The target is the purine-binding chemotaxis protein CheW from a Gammaproteobacteria bacterium.

Target sequence: MGREWVGVALRMAGDLYLVAREETREVLGVPASTTRVPGARSWIKGLANVRGQLLPIIDLRHFLGSGVTPVTRNTRVVVVNHREIPAGLLVDEVLGFRRFAESEFSGDAPPTVARCERYLAGAFRRGEEQWPVLSLRQVLESPAFTEAAA

Starting minibinder: SKEELLKQVVEKYTELFEYVKNSKKLSKEQKKEYYSKFLEAYLKYFGRFGGNPEFKKLFQEAYEELEELEKEQ

Predicted starting complex, target first:
């Protein structure tokens, strides 16, 4: 497998993470309005109506226990490409695509500030740099997400 | 089972939706309160059923009704 791997680079709690391109449907700005749901978990920021589809807006780092994502001009929503679970993940910044050779991948991932080690698929290494790969499927399908959403 | 739970949830909230939408007894504020409960239910179940077409349609409609009521002040 000498193929190229492509991911979306995003920032969360000051650190960069990669998400496989196929796990993302699109990247949006923060919706102008969201509907808050008072009985929901604090990491569910609300619901947005995106082109006639309900989209739960999730503060990913808040879900992970690593603080609240501030809303700035750089804040973005990553709409997850998942067949069963609609979700838009609020992140500090999206920096575009990054490309790696698959040979640069390691299944051993570094510790992270955002406390998402259990959701890492591994990391790409290039020189002294490490780029942890976050699995959105593992986040969304985890019991912590699916069973505690309300 | 998961499929039985989905059926029960969709049937329950469909029946409730029709009652709330068509009620001439409920005040505007009471209807808003009911539709807010629909959004709570959505968030309880979307992690399991968010991809189901009937589930999606039902809760999308409840959301839109709440939006309309809030625009009316």
């Amino acid at each position: 497998m000498g193929r190229e791997w492509v991911g979306v680079a995003l920032r969360m709690a000051g650190d960069l993470y990669l998400v496989a391109r196929e796990e993302t449907r699109e990247v949006l700005g923060v919706p102008a309005s969201t509907t808050r749901v008072p009985g929901a978990r604090s990491w569910i920021k609300g619901l947005a109506n995106v082109r006639g589809q309900l989209l739960p807006i999730i503060d990913l780092r808040h879900f992970l226990g690593s603080g609240v994502t501030p809303v700035t001009r750089n804040t973005r929503v990553v709409v997850v490409n998942h067949r069963e679970i609609p979700a838009g993940l609020l992140v500090d910044e999206v920096l575009g695509f990054r490309r790696f050779a698959e040979s640069e991948f390691s299944g051993d991932a570094p510790p992270t500030v955002a406390r998402c080690e259990r959701y890492l698929a591994g990391a790409f290494r290039r020189g002294e740099e490490q780029w942890p790969v976050l699995s959105l499927r593992q986040v969304l399908e985890s019991p912590a997400f699916t069973e505690a959403a309300a | 089972s998961k499929e039985e739970l989905l059926k029960q949830v969709v049937e329950k909230y469909t029946e409730l939706f029709e009652y709330v939408k068509n009620s001439k007894k409920l005040s505007k504020e009471q209807k808003k309160e009911y539709y807010s409960k629909f959004l709570e239910a959505y968030l309880k179940y979307f992690g399991r059923f968010g991809g189901n077409p009937e589930f999606k349609k039902l809760f999308q409609e409840a959301y839109e009704e709440l939006e309309e009521l809030e625009k009316e002040q």

All structures and effects here come from a prediction model, and real binding may differ.

The first mutant carries Lys2Arg, Gly51Lys and Lys56Asn. In the starting binder, Lys2 (helix 1) has no stable partner, Gly51 (a loop) shares a backbone hydrogen bond with target Glu84, and Lys56 (helix 3) grazes target Gln53. The combination is computed to be favorable and becomes the parent. Arg2 forms a salt bridge with target Glu84, and Lys51 bonds to the backbone of target His82, despite the like charge of target Arg25 nearby. Asn56 hydrogen-bonds to target Gln53 and the backbone of Gly52 and Leu54. Its short amide seems suited to this exposed backbone, though any of the mutations could contribute.

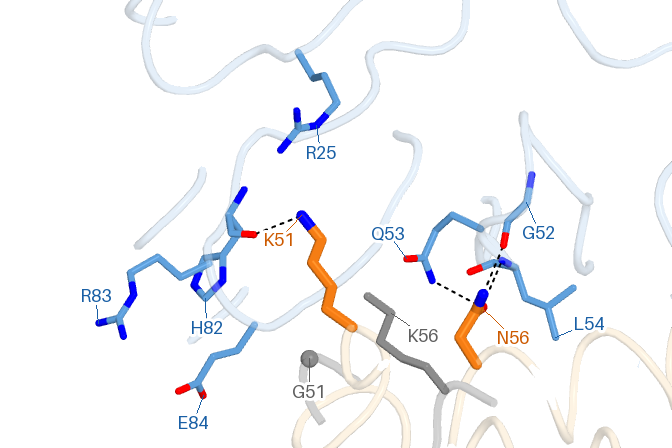
Gly51Lys and Lys56Asn near target Gln53, Leu54, His82 and Glu84, with old side chains gray, new ones orange and target residues blue. The close-ups each come from a single predicted structure, whose polar contacts are dashed; only those that persist from model to model count as bonds in the text.

Lys44Pro, Gln60Lys and Tyr63His come next. Lys44 (helix 2) brushes target Ala150, while on helix 3 Gln60 lies against target Asn49 and Gly52, and Tyr63 covers target Thr35, Leu47, Ala48, Asn49 and Leu54. The mutant scores far below the parent. The model cannot place it reliably, so there are no new contacts to read. Proline may disrupt helix 2, but its effect is not isolated.

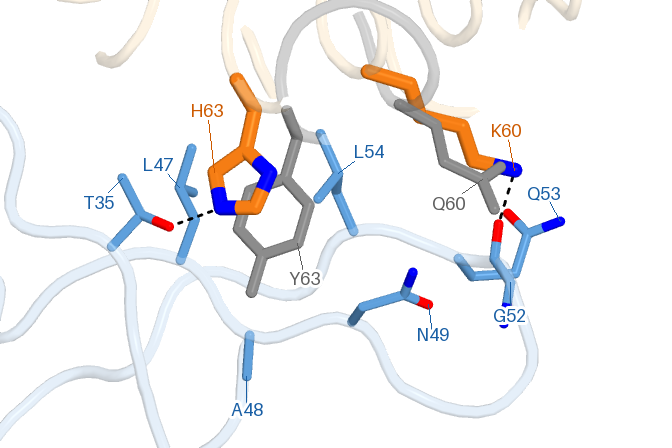
Tyr63His and Gln60Lys, with target Thr35, Asn49, Gly52 and Leu54.

Tyr42Phe, Phe46Ala and Tyr63Val alter three aromatic residues. On helix 2, Tyr42 rests on target Leu47, Leu54 and Pro56 and bonds to the Leu54 backbone, while Phe46 sits among target Pro56, Ile85, Pro86, Phe145 and Ala149. Tyr63 covers the patch around target Thr35. By the model, this mutant is much less likely to bind. Phe42 keeps the packing but has no hydroxyl for the bond, Ala46 hardly reaches the target, and Val63 retains only target Thr35 and Leu54. Lost hydrophobic burial is a likely cause.

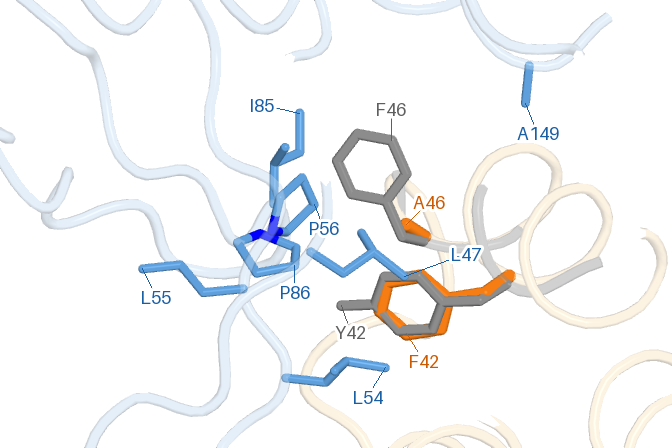
Tyr42Phe and Phe46Ala beside target Leu47, Leu54, Pro56 and Pro86.

Phe46Gln, Gly47Ala and Leu66Arg replace the same phenylalanine and two lightly engaged residues, Gly47 by target Glu84 and Ile85, and Leu66 by target Thr35. The set is computed to be strongly unfavorable. Ala47 meets target Ile85, but Gln46 keeps only target Pro86, and binder Tyr42 loses its hydrogen bond. A polar amide is probably a poor substitute for a ring in this nonpolar pocket.

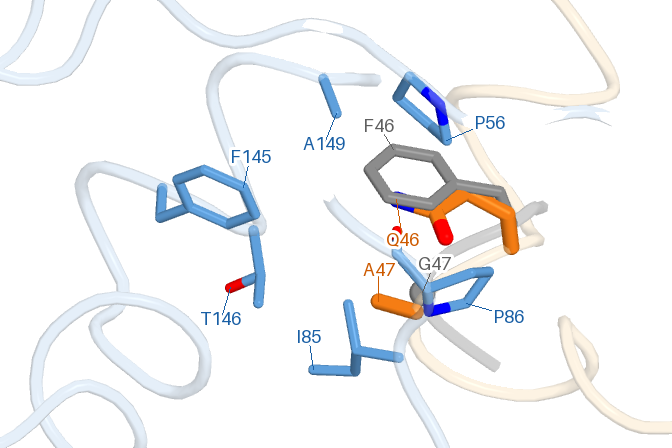
Phe46Gln and Gly47Ala among target Pro56, Ile85, Pro86 and Phe145.

The next mutant combines Leu43Phe, Lys44Arg and Glu67Asp. Leu43, on helix 2, nestles against target Val37, Ile44 and Pro56; Lys44 skims target Ala150, and Glu67 skims target Ser33 and Thr35. It scores below the parent. Phe43 also reaches target Ala40, Leu47 and Ala149, but binder Tyr42 loses its hydrogen bond and binder Phe46 its contact with Ala149. The larger ring may gain its contacts at its neighbors' expense.

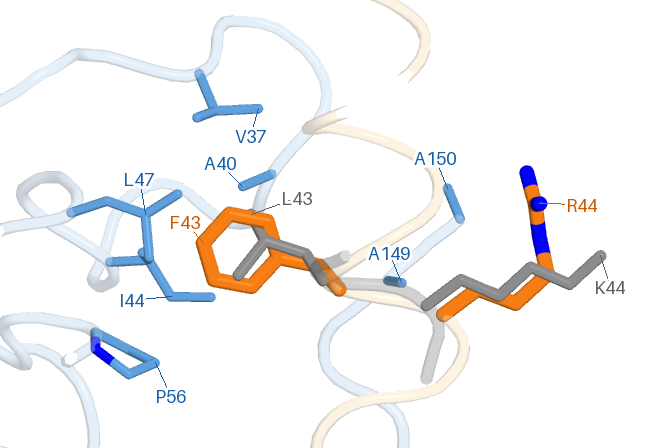
Leu43Phe and Lys44Arg near target Val37, Ile44, Pro56 and Ala149.

Leu39His, Leu43Ile and Phe59Tyr are tried together. Leu39, on helix 2, contacts target Thr35, Val37 and Leu47, Leu43 shares target Val37 with it, and Phe59 just reaches target Leu54. The result falls far below the parent. His39 gives up target Thr35 and Ile43 gives up target Pro56, while Tyr59 remains marginal. These changes are modest for such a drop; a polar ring and a β-branched side chain may both fit this hydrophobic surface poorly.

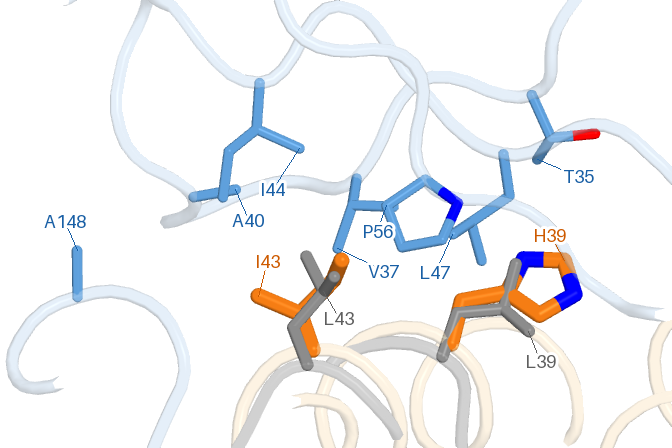
Leu43Ile and Leu39His facing target Thr35, Val37, Leu47 and Pro56.

Arg2Tyr, Gly47Pro and Lys51Gln all affect residues around target Glu84, which Arg2 pairs with, Gly47 brushes and Lys51 leans on. The mutant scores about level with the parent, which is kept. The salt bridge and the hydrogen bonds of binder Tyr42 and Gly50 disappear, but Gln51 still bonds to the target His82 backbone. Pro47 meets target Thr146, and binder Gln60 and Tyr63 gain hydrogen bonds, so gains may offset losses.

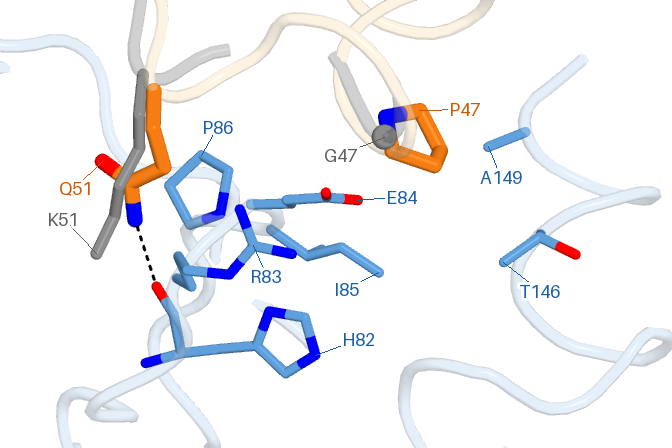
Lys51Gln and Gly47Pro, with target His82, Glu84, Pro86 and Thr146.

Another mutant brings Arg2Val, Leu43Phe and Leu66Pro. In the parent, Arg2 pairs with target Glu84, Leu43 contacts target Val37, Ile44 and Pro56, and Leu66 grazes target Thr35. The model finds it far less likely to bind. The binder shifts position, Phe43 now lies on target Pro56, Pro86 and Ala149, and the salt bridge is gone. Binder Leu39 and Tyr42 both leave target Leu47. Extra bulk at 43 or a proline in helix 3 could be responsible.

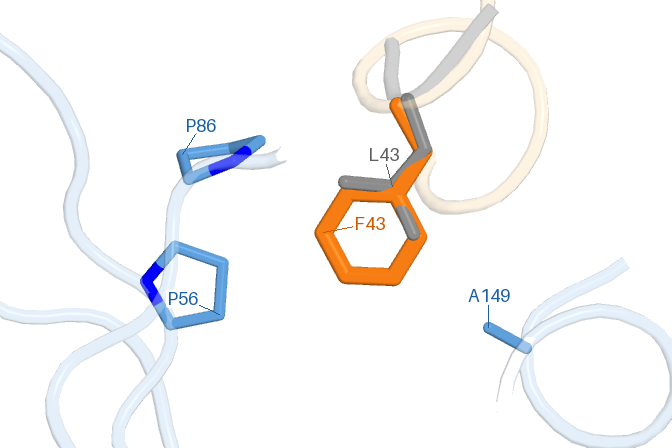
Leu43Phe near target Pro56, Pro86 and Ala149, with the old binder overlaid on the new pose.

Glu40Val, Phe46Leu and Asn56Gln change the contact with target Val37, the ring beside target Phe145, and the amide bonded to target Gly52 through Leu54, respectively. Together they are computed to be unfavorable. Val40 makes only glancing contacts, Leu46 misses target Phe145 and Ala149, and Gln56 keeps just the Leu54 backbone bond. Similar chemistry seems insufficient here, with leucine perhaps too small and glutamine too long.

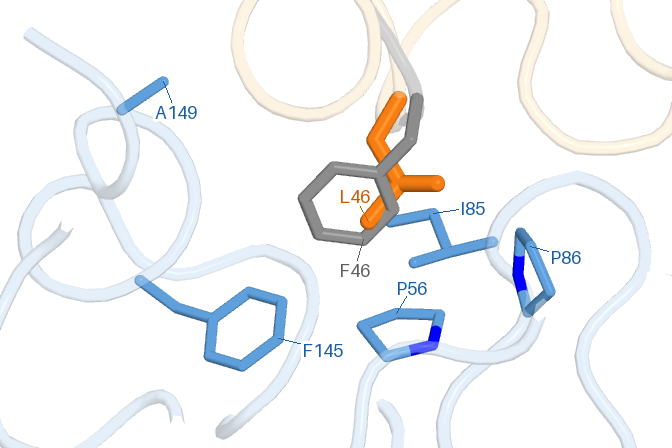
Phe46Leu among target Pro56, Ile85, Pro86, Phe145 and Ala149.

Leu39Met, Tyr42Ala and Gly50Ala follow. Leu39 and Tyr42 both lie on target Leu47, and the backbone of loop residue Gly50 bonds to target Gln53. This mutant scores far below the parent. No trustworthy complex emerges. Removing the central tyrosine ring is a plausible cause, but there are no contacts to confirm it.

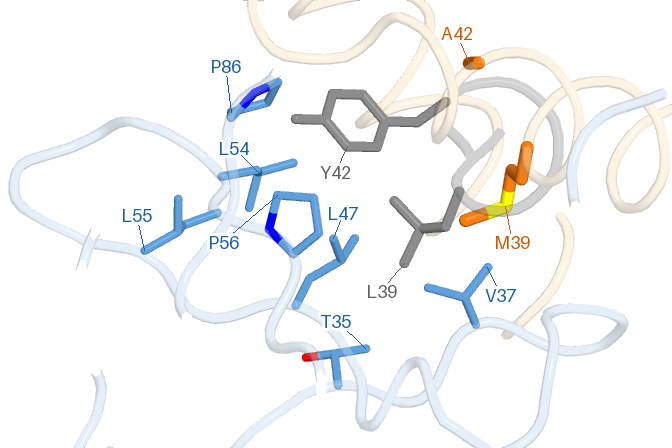
Tyr42Ala and Leu39Met, with target Val37, Leu47, Leu54 and Pro56.

Leu43Ile, Gly50Ile and Tyr63Leu replace the leucine on target Val37, Ile44 and Pro56, the glycine bonded to target Gln53, and the ring spanning target Thr35 and Leu54. The computed effect is strongly unfavorable. Ile43 trades target Pro56 for Leu47, Ile50 has no lasting contact, and Leu63 holds only target Thr35 and Leu47. Binder Phe46 also loses target Pro56 and Pro86, suggesting that the disturbance spreads to its pocket.

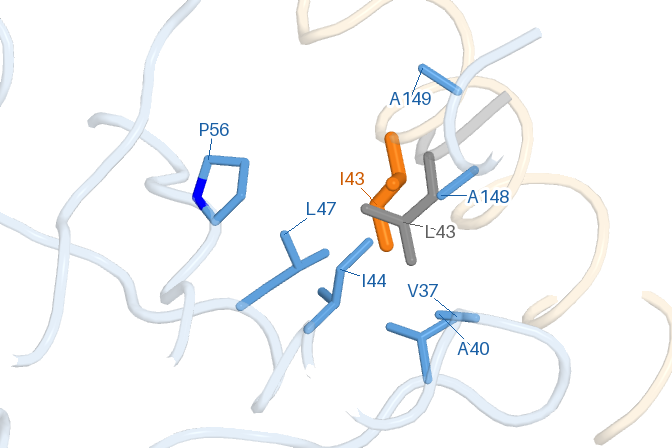
Leu43Ile beside target Val37, Ile44, Leu47 and Pro56.

Next are Tyr42Gly, Lys51Gly and Gln60Leu. Tyr42 and Lys51 bond to the target backbone at Leu54 and His82, and Gln60 adjoins target Asn49 and Gly52. Binding is predicted to be much less likely. As with Tyr42Ala, the model finds no dependable placement. That again points to the ring at 42, although both mutants carry other changes.

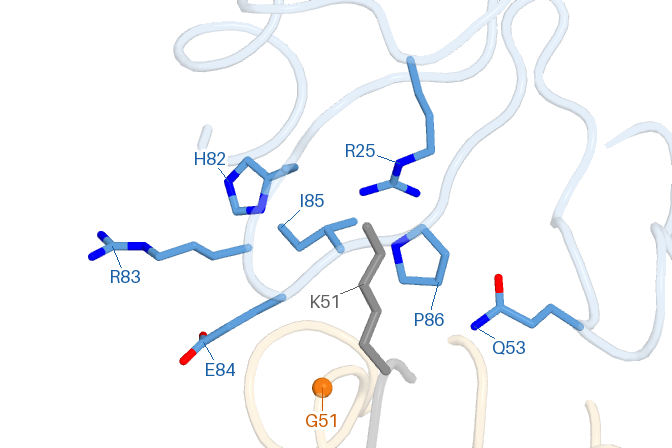
Lys51Gly, with target Arg25, His82, Glu84 and Pro86.

Ser36Glu, Glu40Leu and Tyr63His act on one end of the interface. On helix 2, Ser36 brushes target Pro38 and Glu40 touches target Val37, while Tyr63 covers target Thr35, Leu47 through Asn49, and Leu54. The mutant scores above the parent and replaces it. Glu36 settles against target Pro38, and Leu40 spreads over target Val37, Gly39 and Ala40, a nonpolar loop that plausibly prefers leucine to glutamate. His63 covers less surface but hydrogen-bonds to target Thr35. No single mutation can be credited, but Tyr63His now looks less likely to explain the earlier drop with Lys44Pro and Gln60Lys.

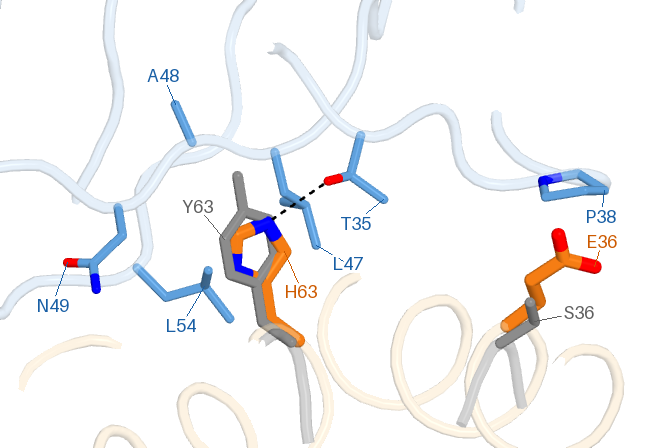
Tyr63His and Ser36Glu near target Thr35, Pro38 and Leu54.

Tyr45Asp, Phe49Tyr and Gln60Lys are made on this new parent. Tyr45 and Phe49 have no regular target partner, whereas Gln60 now hydrogen-bonds to target Asn49 and the Gly52 backbone. The set is computed to be highly unfavorable. Lys60 merely touches target Gly52, and binder Gly50 and Asn56 lose their bonds to target Gln53. Lysine, whose side chain cannot accept hydrogen bonds, may upset this network; Asp45 could also destabilize the binder itself.

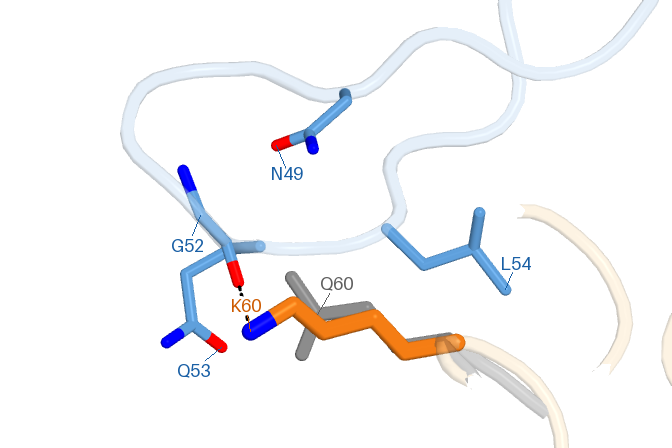
Gln60Lys facing target Asn49, Gly52, Gln53 and Leu54.

The next mutant has Leu39Ala, Lys51Glu and Phe59Thr. Leu39 bridges target Val37 and Leu47, Lys51 lies along target His82, Glu84 and Pro86, and Phe59 skims target Leu54. It scores far below the parent. Ala39 falls short of target Leu47, and Glu51 keeps only faint contacts, perhaps repelled by target Glu84. The binder's Arg2 salt bridge and Tyr42 hydrogen bond also go.

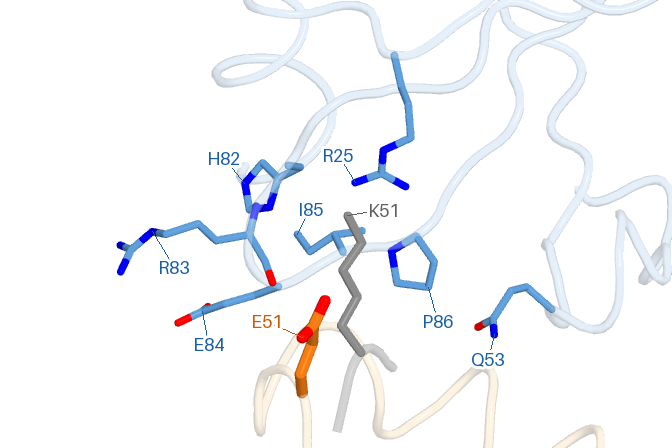
Lys51Glu near target Arg25, His82, Arg83 and Glu84.

Thr14Ser, Phe49Tyr and Glu67Asn are combined. Of the original residues, only Glu67 engages the target consistently, through a hydrogen bond to its Thr35. The computed effect is roughly neutral, and the parent stays. Asn67 makes the same bond while the other two remain off the interface, so position 67 appears not to need a charge.

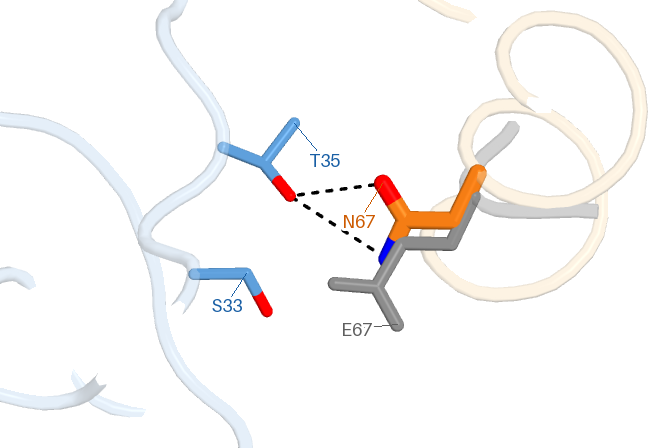
Glu67Asn beside target Ser33 and Thr35.

Leu39Val, Lys51Arg and Phe59Ala revisit the leucine on target Val37 and Leu47, the lysine bonded to target His82, and the ring near target Leu54. By the model, this mutant is much less likely to bind. Arg51 bonds to the target backbone at His82 and Arg83, but Val39 misses target Leu47, and binder Tyr42 and Gly50 lose their hydrogen bonds. Shortening residue 39 may be costly, or Phe59 may support the binder's fold. Every mutation at 59 comes with one at 39, so the two explanations cannot be separated.

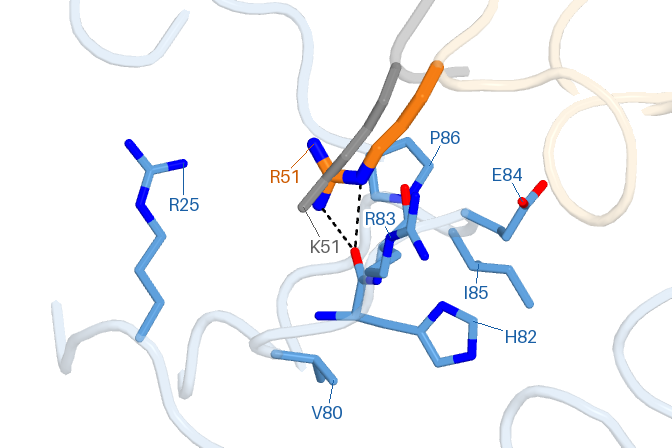
Lys51Arg near target His82, Arg83, Glu84 and Pro86.

The best design overall carries Lys2Arg, Ser36Glu, Glu40Leu, Gly51Lys, Lys56Asn and Tyr63His. It scores above the starting binder, and its interface is predicted with confidence.

Final sequence: SREELLKQVVEKYTELFEYVKNSKKLSKEQKKEYYEKFLLAYLKYFGRFGKNPEFNKLFQEAHEELEELEKEQ

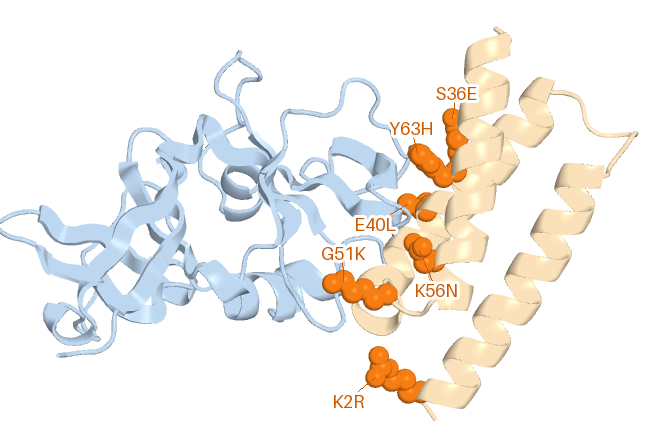
The whole final complex, with the target pale blue, the binder pale orange and side chains that differ from the start as orange spheres.

The predictions favor a binder with a closely fitted hydrophobic face on helix 2, though mutations come in groups and each position's role is inferred. Leu39 and Leu43 cover target Val37, Ile44, Leu47 and Pro56, and Leu40 extends this face onto the neighboring target loop. Tyr42 supplies both a ring and a hydroxyl for target Leu54, and Phe46 fills the pocket of target Pro56, Ile85, Pro86 and Phe145.

Around this face, the model favors hydrogen-bonding groups: amides at 56 and 60 for target Asn49 and Gly52 through Leu54, a glycine backbone at 50 for target Gln53, and histidine at 63 with glutamate or asparagine at 67 for target Thr35. Arg2 and Lys51 suit the loop around target Glu84, although a mutant with neither charge scores about the same as its parent.

The predictions disfavor mutants that remove the ring at 42 or 46, put a shorter or polar residue at 39, or place isoleucine or phenylalanine at 43. Replacing Gly50 or Phe59, or introducing glutamate at 51, lysine at 60 or proline at 44 or 66, also accompanies large computed losses.